Our target is an Hpt domain-containing protein from an unclassified Paracoccus, or possibly one domain of it. The site is a mostly helical surface that mixes charged and hydrophobic side chains.

Here is the target: MLDWGRIHELREEVGEDEFSLILDLFLDEVEGVVMRLAGREPARLASDLHFLVGCARNLGFRSFDRICVRSERLACNDRADEIRLDELIACYASSKRALFQGLQADQLGEGRWRA

And here is our starting binder, an antibody Fv: VH: QVQLQQSGAELVKPGASVKLSCKASGYNFLFYPLYWVKQRPGQGLEWIGEINPLTGKTNFNEKFKSKATLTVDKSSSTAYMQLSSLTSEDSAVYYCTRDAPNEYWGQGTLVTVSA VL: DIQMTQSPASLSVSVGETVTITCRASENIGKRLAWYQQKQGKSPQLLVYAASNLEDGVPSRFSGSGSGTQYSLKINSLQSEDFGSYYCQHFSDDSRTFGGGTKLEIK

Numbering runs sequentially along each chain. Binder residues are labelled heavy-chain or light-chain, and all others belong to the target. The structures and binding effects are computed estimates, still to be confirmed by experiment.

We begin with light-chain Asp93→Asn, in CDR-L3, where the aspartate forms a salt bridge with target Arg57. Modeling suggests that the binder keeps its affinity. The asparagine only grazes His50, Val53 and Arg57, so the bridge seems to be worth little. The starting sequence remains our working design.

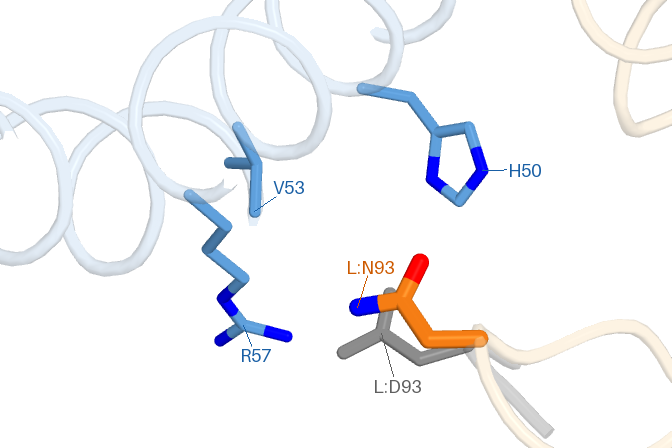
Light-chain Asp93→Asn, with the old side chain gray, the new one orange, and target His50, Val53 and Arg57 blue. Throughout, dashed lines are the polar contacts of just the one model drawn; the text goes by what most predictions agree on, which may be fewer bonds.

Next is heavy-chain Phe31→Arg, in CDR-H1, where the ring rests on target Leu25, Phe26 and Glu29. This is probably a far worse binder, and we drop it. No reliable pose emerges, but a charged group would plausibly sit badly on this largely hydrophobic patch.

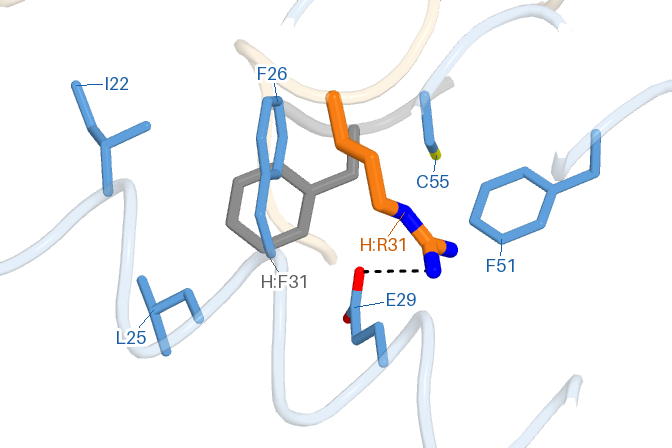
Heavy-chain Phe31→Arg beside target Leu25, Phe26 and Glu29.

Now take heavy-chain Leu54→Arg + light-chain Gly30→Trp. The leucine, in CDR-H2, lies against target Val14 and Phe26, while the glycine, in CDR-L1, skims Cys76 and Asn77. The pair appears highly detrimental to predicted binding and is discarded. The binder cannot be placed with confidence. Buried charge or crowding could be responsible, and we cannot separate them.

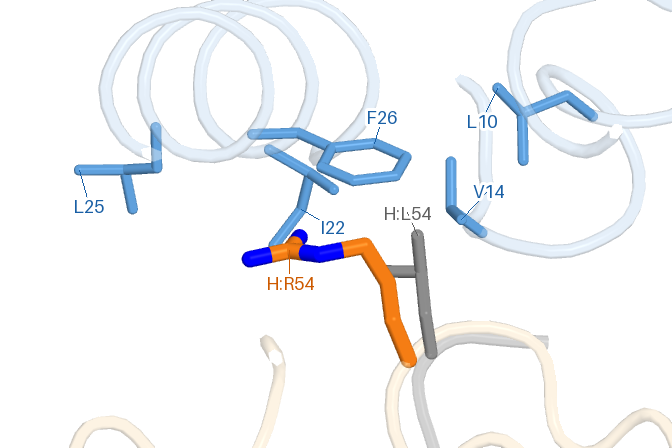
Heavy-chain Leu54→Arg, overlaid on the earlier pose, near target Val14 and Phe26.

Heavy-chain Tyr32→Phe removes the hydroxyl from a CDR-H1 tyrosine that hydrogen-bonds to target Glu29 and leans on Glu29 and Phe51. This variant is predicted to bind much more loosely, so the tyrosine stays. The pose is uncertain, but with only the hydroxyl missing, the hydrogen bond is the likely explanation.

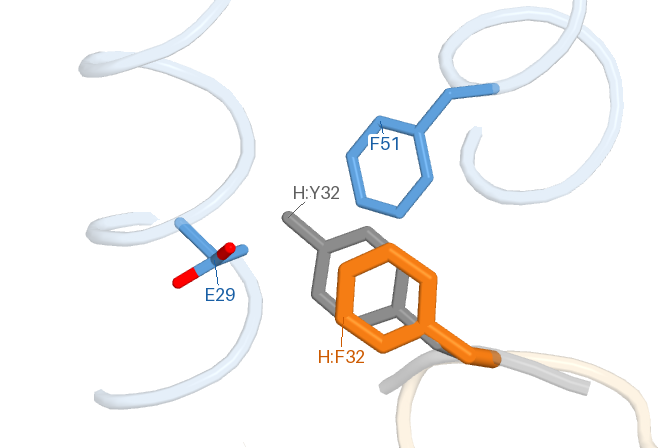
Heavy-chain Tyr32→Phe with target Glu29 and Phe51.

Light-chain Asp93→Tyr returns to the aspartate paired with target Arg57. Modeling suggests a gain in affinity, and this becomes the working design. The tyrosine lies across His50, Val53 and Arg57 and hydrogen-bonds to Glu72, while light-chain Phe91 also meets His50. A broad ring with a polar tip apparently uses surface that neither aspartate nor asparagine covers.

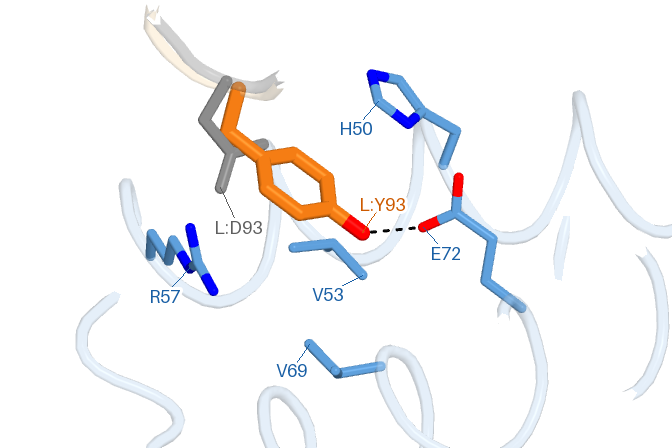
Light-chain Asp93→Tyr among target His50, Val53, Arg57 and Glu72.

In the same loop, light-chain Phe91→Tyr adds a hydroxyl to that ring against target His50. The prediction is a worse binder, so we keep phenylalanine. The tyrosine still touches His50, and the contacts do not explain the loss.

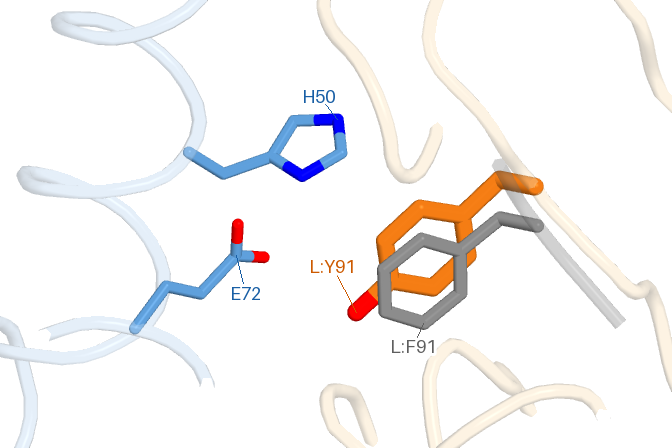
Light-chain Phe91→Tyr near target His50 and Glu72.

Heavy-chain Phe31→Thr puts a small, branched residue in place of the ring on target Leu25, Phe26 and Glu29. The edit appears detrimental in the model and is set aside. Threonine touches Phe26, Glu29 and Phe51. Heavy-chain Asn28 gains a hydrogen bond to the Leu25 backbone, and heavy-chain Leu30 reaches Ile22. These additions presumably cannot replace the ring's hydrophobic surface.

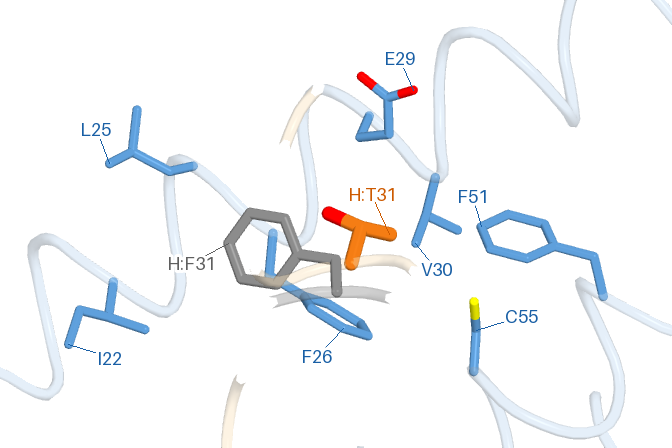
Heavy-chain Phe31→Thr with target Leu25, Phe26, Glu29 and Phe51.

Over in CDR-L2, light-chain Asp56→Leu replaces a salt-bridge partner of target Arg44. We expect this variant to bind much like the working design, which stays as it is. The leucine finds no lasting contact, though light-chain Tyr93 now nestles against Glu72. This bridge, too, looks dispensable.

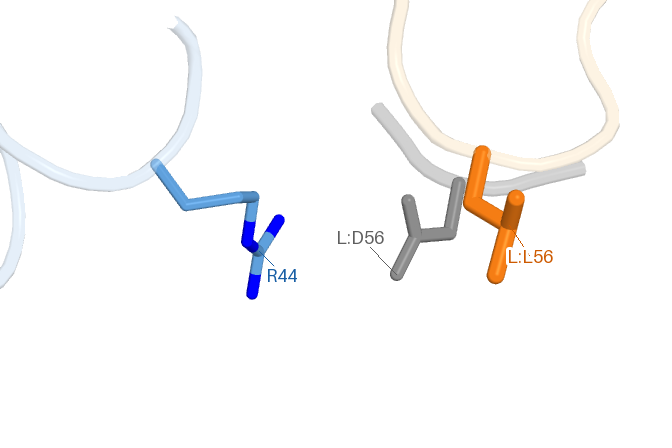
Light-chain Asp56→Leu beside target Arg44.

Heavy-chain Asn102→Asp changes a CDR-H3 residue that has no persistent contact with the target. The modeled affinity rises, and we carry the edit forward. The aspartate forms salt bridges with Arg36 and Arg40. Meanwhile, heavy-chain Pro101 meets Phe51, light-chain Ser92 makes a backbone hydrogen bond to His50, and light-chain Tyr93 rests on Glu72. A carboxylate facing clustered arginines probably helps anchor the loop.

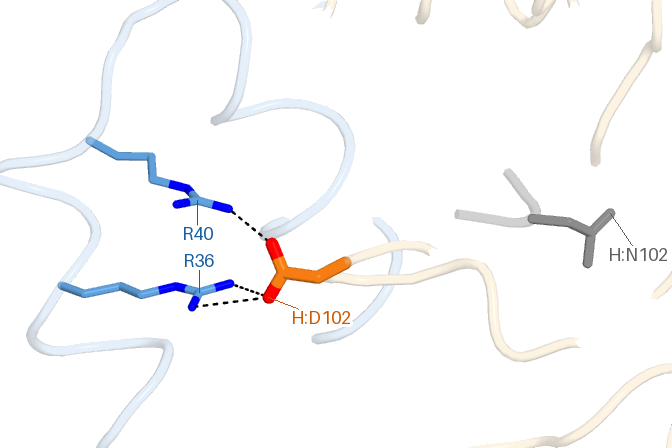
Heavy-chain Asn102→Asp near target Arg36 and Arg40, with the earlier binder overlaid on the new pose.

Along that loop, heavy-chain Ala100→Trp enlarges a residue that just brushes target Ser47, His50 and Phe51. This is computed to be a far worse binder, and we leave it behind. Tryptophan contacts Ala46, Ser47 and His50, but heavy-chain Pro101 loses Ser47 and Phe51, and heavy-chain Asp102 loses Arg36. Light-chain Arg32 gains a bridge to Glu72 while approaching the like-charged Arg73. The bulky ring seems to displace its own loop.

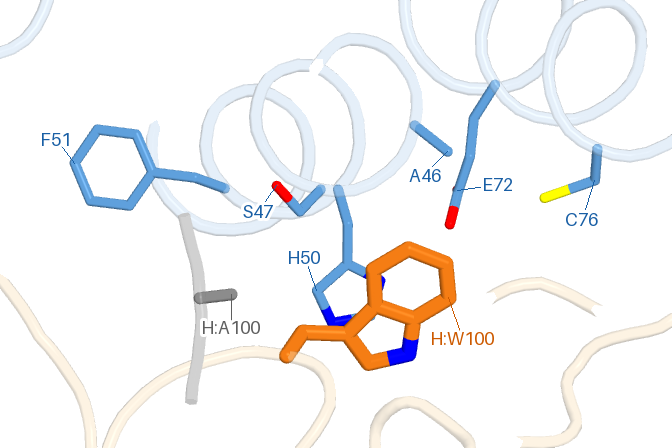
Heavy-chain Ala100→Trp among target Ala46, Ser47, His50 and Phe51.

Consider heavy-chain Tyr32→Asn + Thr55→Glu. The tyrosine engages target Glu29 and Phe51, and the threonine, in CDR-H2, touches Glu13. Together the edits appear severely detrimental to modeled binding, and neither is kept. Without a dependable pose, we can only suspect the missing tyrosine, repulsion from Glu13, or both.

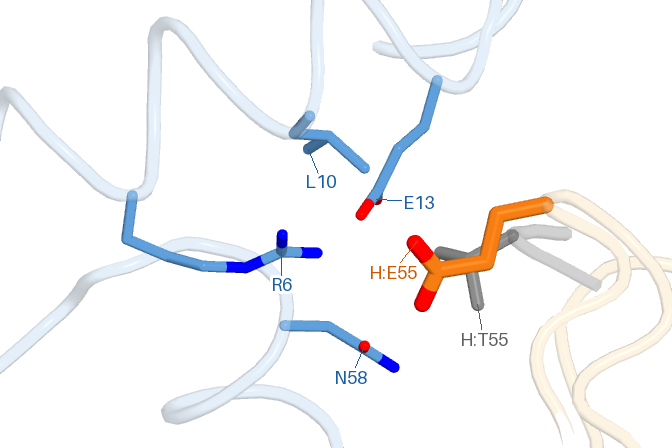
Heavy-chain Thr55→Glu, overlaid on the earlier pose, near target Arg6, Leu10 and Glu13.

Then comes heavy-chain Ala100→Leu + light-chain Lys31→Arg. The alanine skims target Ser47, His50 and Phe51. The lysine, in CDR-L1, touches Cys76 and Asn77 and pairs with Asp78. This variant is predicted to bind more tightly, and both edits enter the working design. Leucine settles against the three residues that alanine skimmed. Arginine keeps the lysine's contacts and adds a hydrogen bond to the Cys76 backbone. Either change could account for the gain.

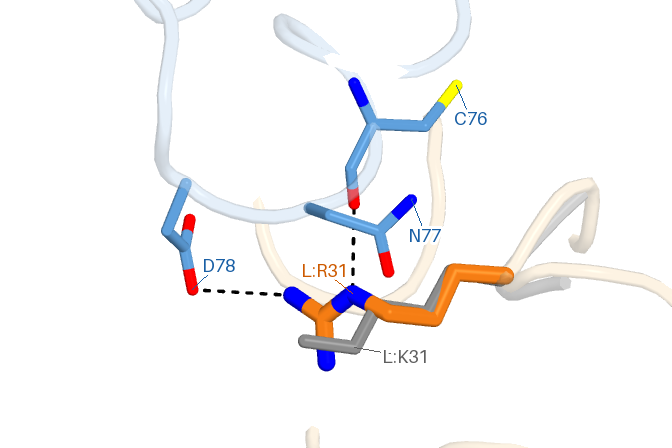
Light-chain Lys31→Arg with target Cys76, Asn77 and Asp78.

Heavy-chain Tyr32→Lys puts a positive charge where the tyrosine meets target Glu29 and Phe51. Modeling suggests a loss of affinity, so we pass on it. Lysine makes only glancing contact with both, heavy-chain Leu54 loses Leu10, and heavy-chain Leu100 loses His50 and Phe51. An opposite charge seems a poor substitute for a ring that holds a hydroxyl in place.

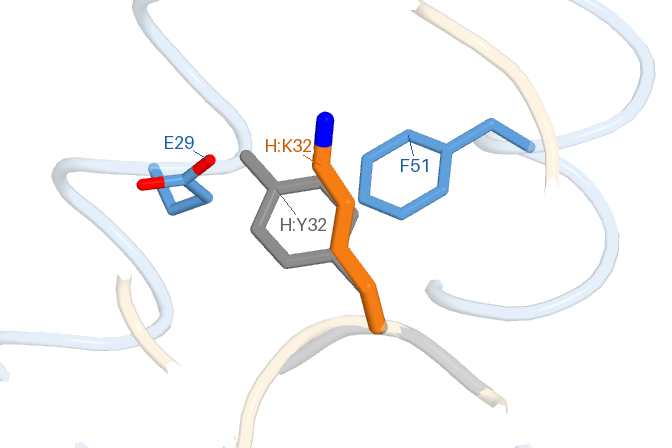
Heavy-chain Tyr32→Lys beside target Glu29 and Phe51.

Heavy-chain Phe31→Tyr + Tyr32→Gly alters neighboring rings, the first on target Ile22, Leu25, Phe26 and Glu29, the second on Glu29 and Phe51. The prediction is a much worse binder, and we discard it. No trustworthy pose is found. The other edits at heavy-chain position 32 make the glycine a likely cause, though the added hydroxyl next door may contribute.

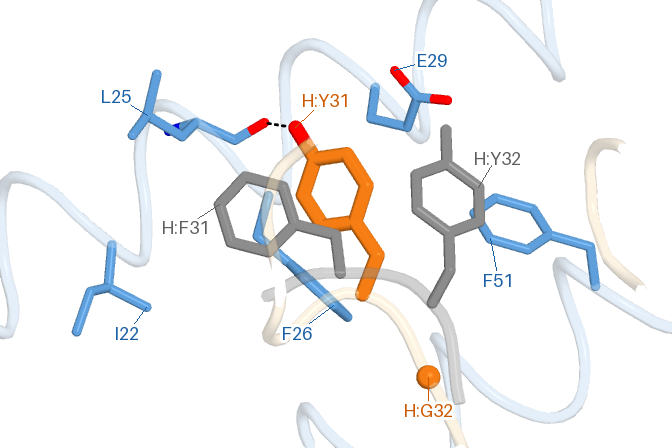
Heavy-chain Phe31→Tyr + Tyr32→Gly with target Ile22, Leu25, Phe26, Glu29 and Phe51.

Heavy-chain Pro101→Val replaces the CDR-H3 proline that touches target Phe51 and makes a backbone hydrogen bond to Ser47. It appears strongly detrimental to computed binding, so proline stays. Valine still reaches Phe51, but the hydrogen bond goes, heavy-chain Leu100 leaves Ser47, and heavy-chain Asp102 loses Arg36 and Arg40. Proline's constrained backbone probably positions its neighbors.

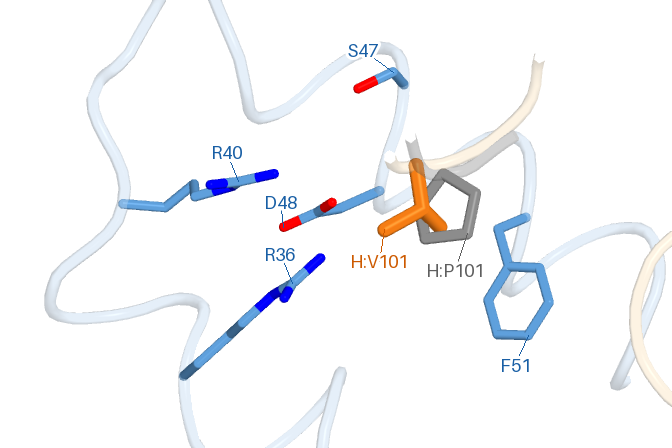
Heavy-chain Pro101→Val near target Arg36, Arg40, Ser47 and Phe51.

Heavy-chain Leu100→Ser shrinks the side chain lying on target Ser47, His50 and Phe51. The variant is expected to bind about as well as the working design, which keeps its leucine. Serine scarcely reaches those residues, and heavy-chain Pro101 loses its hydrogen bond to Ser47. The leucine's packing therefore seems optional, hinting that light-chain Arg31 supplies the earlier paired gain, although it is never tested alone.

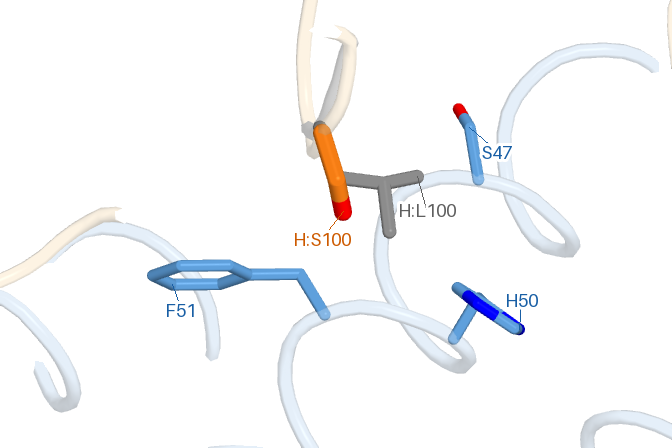
Heavy-chain Leu100→Ser with target Ser47, His50 and Phe51.

Light-chain Tyr49→Ile changes a framework residue resting on target Ala46 and Ser47. Modeled affinity is about the same, and the edit is not adopted. Isoleucine only brushes Ala43 and Ser47. Heavy-chain Asn52 and Pro101 lose their hydrogen bonds to target Asn58 and Ser47, and heavy-chain Leu100 loses Phe51. The contacts do not tell us why this costs so little.

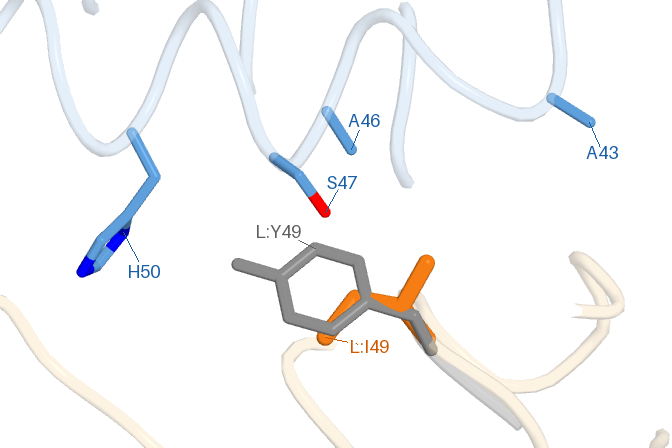
Light-chain Tyr49→Ile beside target Ala43, Ala46 and Ser47.

The best design overall carries heavy-chain Ala100→Leu + Asn102→Asp and light-chain Lys31→Arg + Asp93→Tyr. It is predicted to bind far better than the start, with a confidently modeled interface.

Here is its sequence: VH: QVQLQQSGAELVKPGASVKLSCKASGYNFLFYPLYWVKQRPGQGLEWIGEINPLTGKTNFNEKFKSKATLTVDKSSSTAYMQLSSLTSEDSAVYYCTRDLPDEYWGQGTLVTVSA VL: DIQMTQSPASLSVSVGETVTITCRASENIGRRLAWYQQKQGKSPQLLVYAASNLEDGVPSRFSGSGSGTQYSLKINSLQSEDFGSYYCQHFSYDSRTFGGGTKLEIK

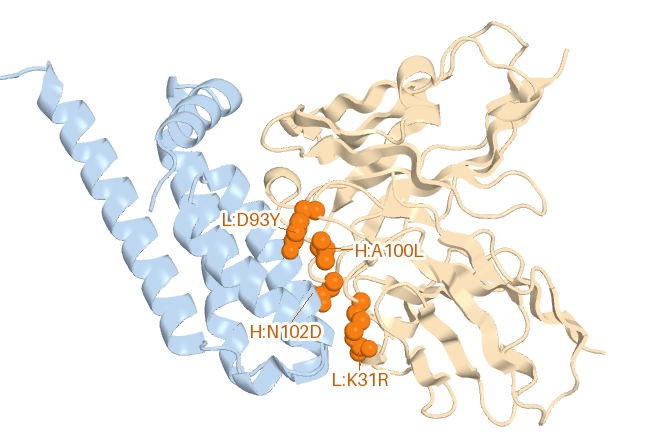
The final complex, with the target pale blue, the binder pale orange, and the changed side chains as orange spheres.

So what does this target want? The predictions favor phenylalanine at heavy-chain 31, on the hydrophobic patch around target Phe26, and tyrosine at heavy-chain 32, offering its hydroxyl to Glu29. They favor proline at heavy-chain 101, followed by an aspartate facing target Arg36, Arg40 and Arg44. On the light chain, they favor phenylalanine at 91 against His50, tyrosine at 93 reaching from His50 to Glu72, and probably arginine at 31 beside Cys76 and Asp78.

Light-chain positions 49 and 56 look more forgiving, and heavy-chain 100 accepts leucine or serine. The predictions argue against tryptophan there, against a hydroxyl on light-chain Phe91, and against replacing the CDR-H3 proline or either of those two CDR-H1 rings.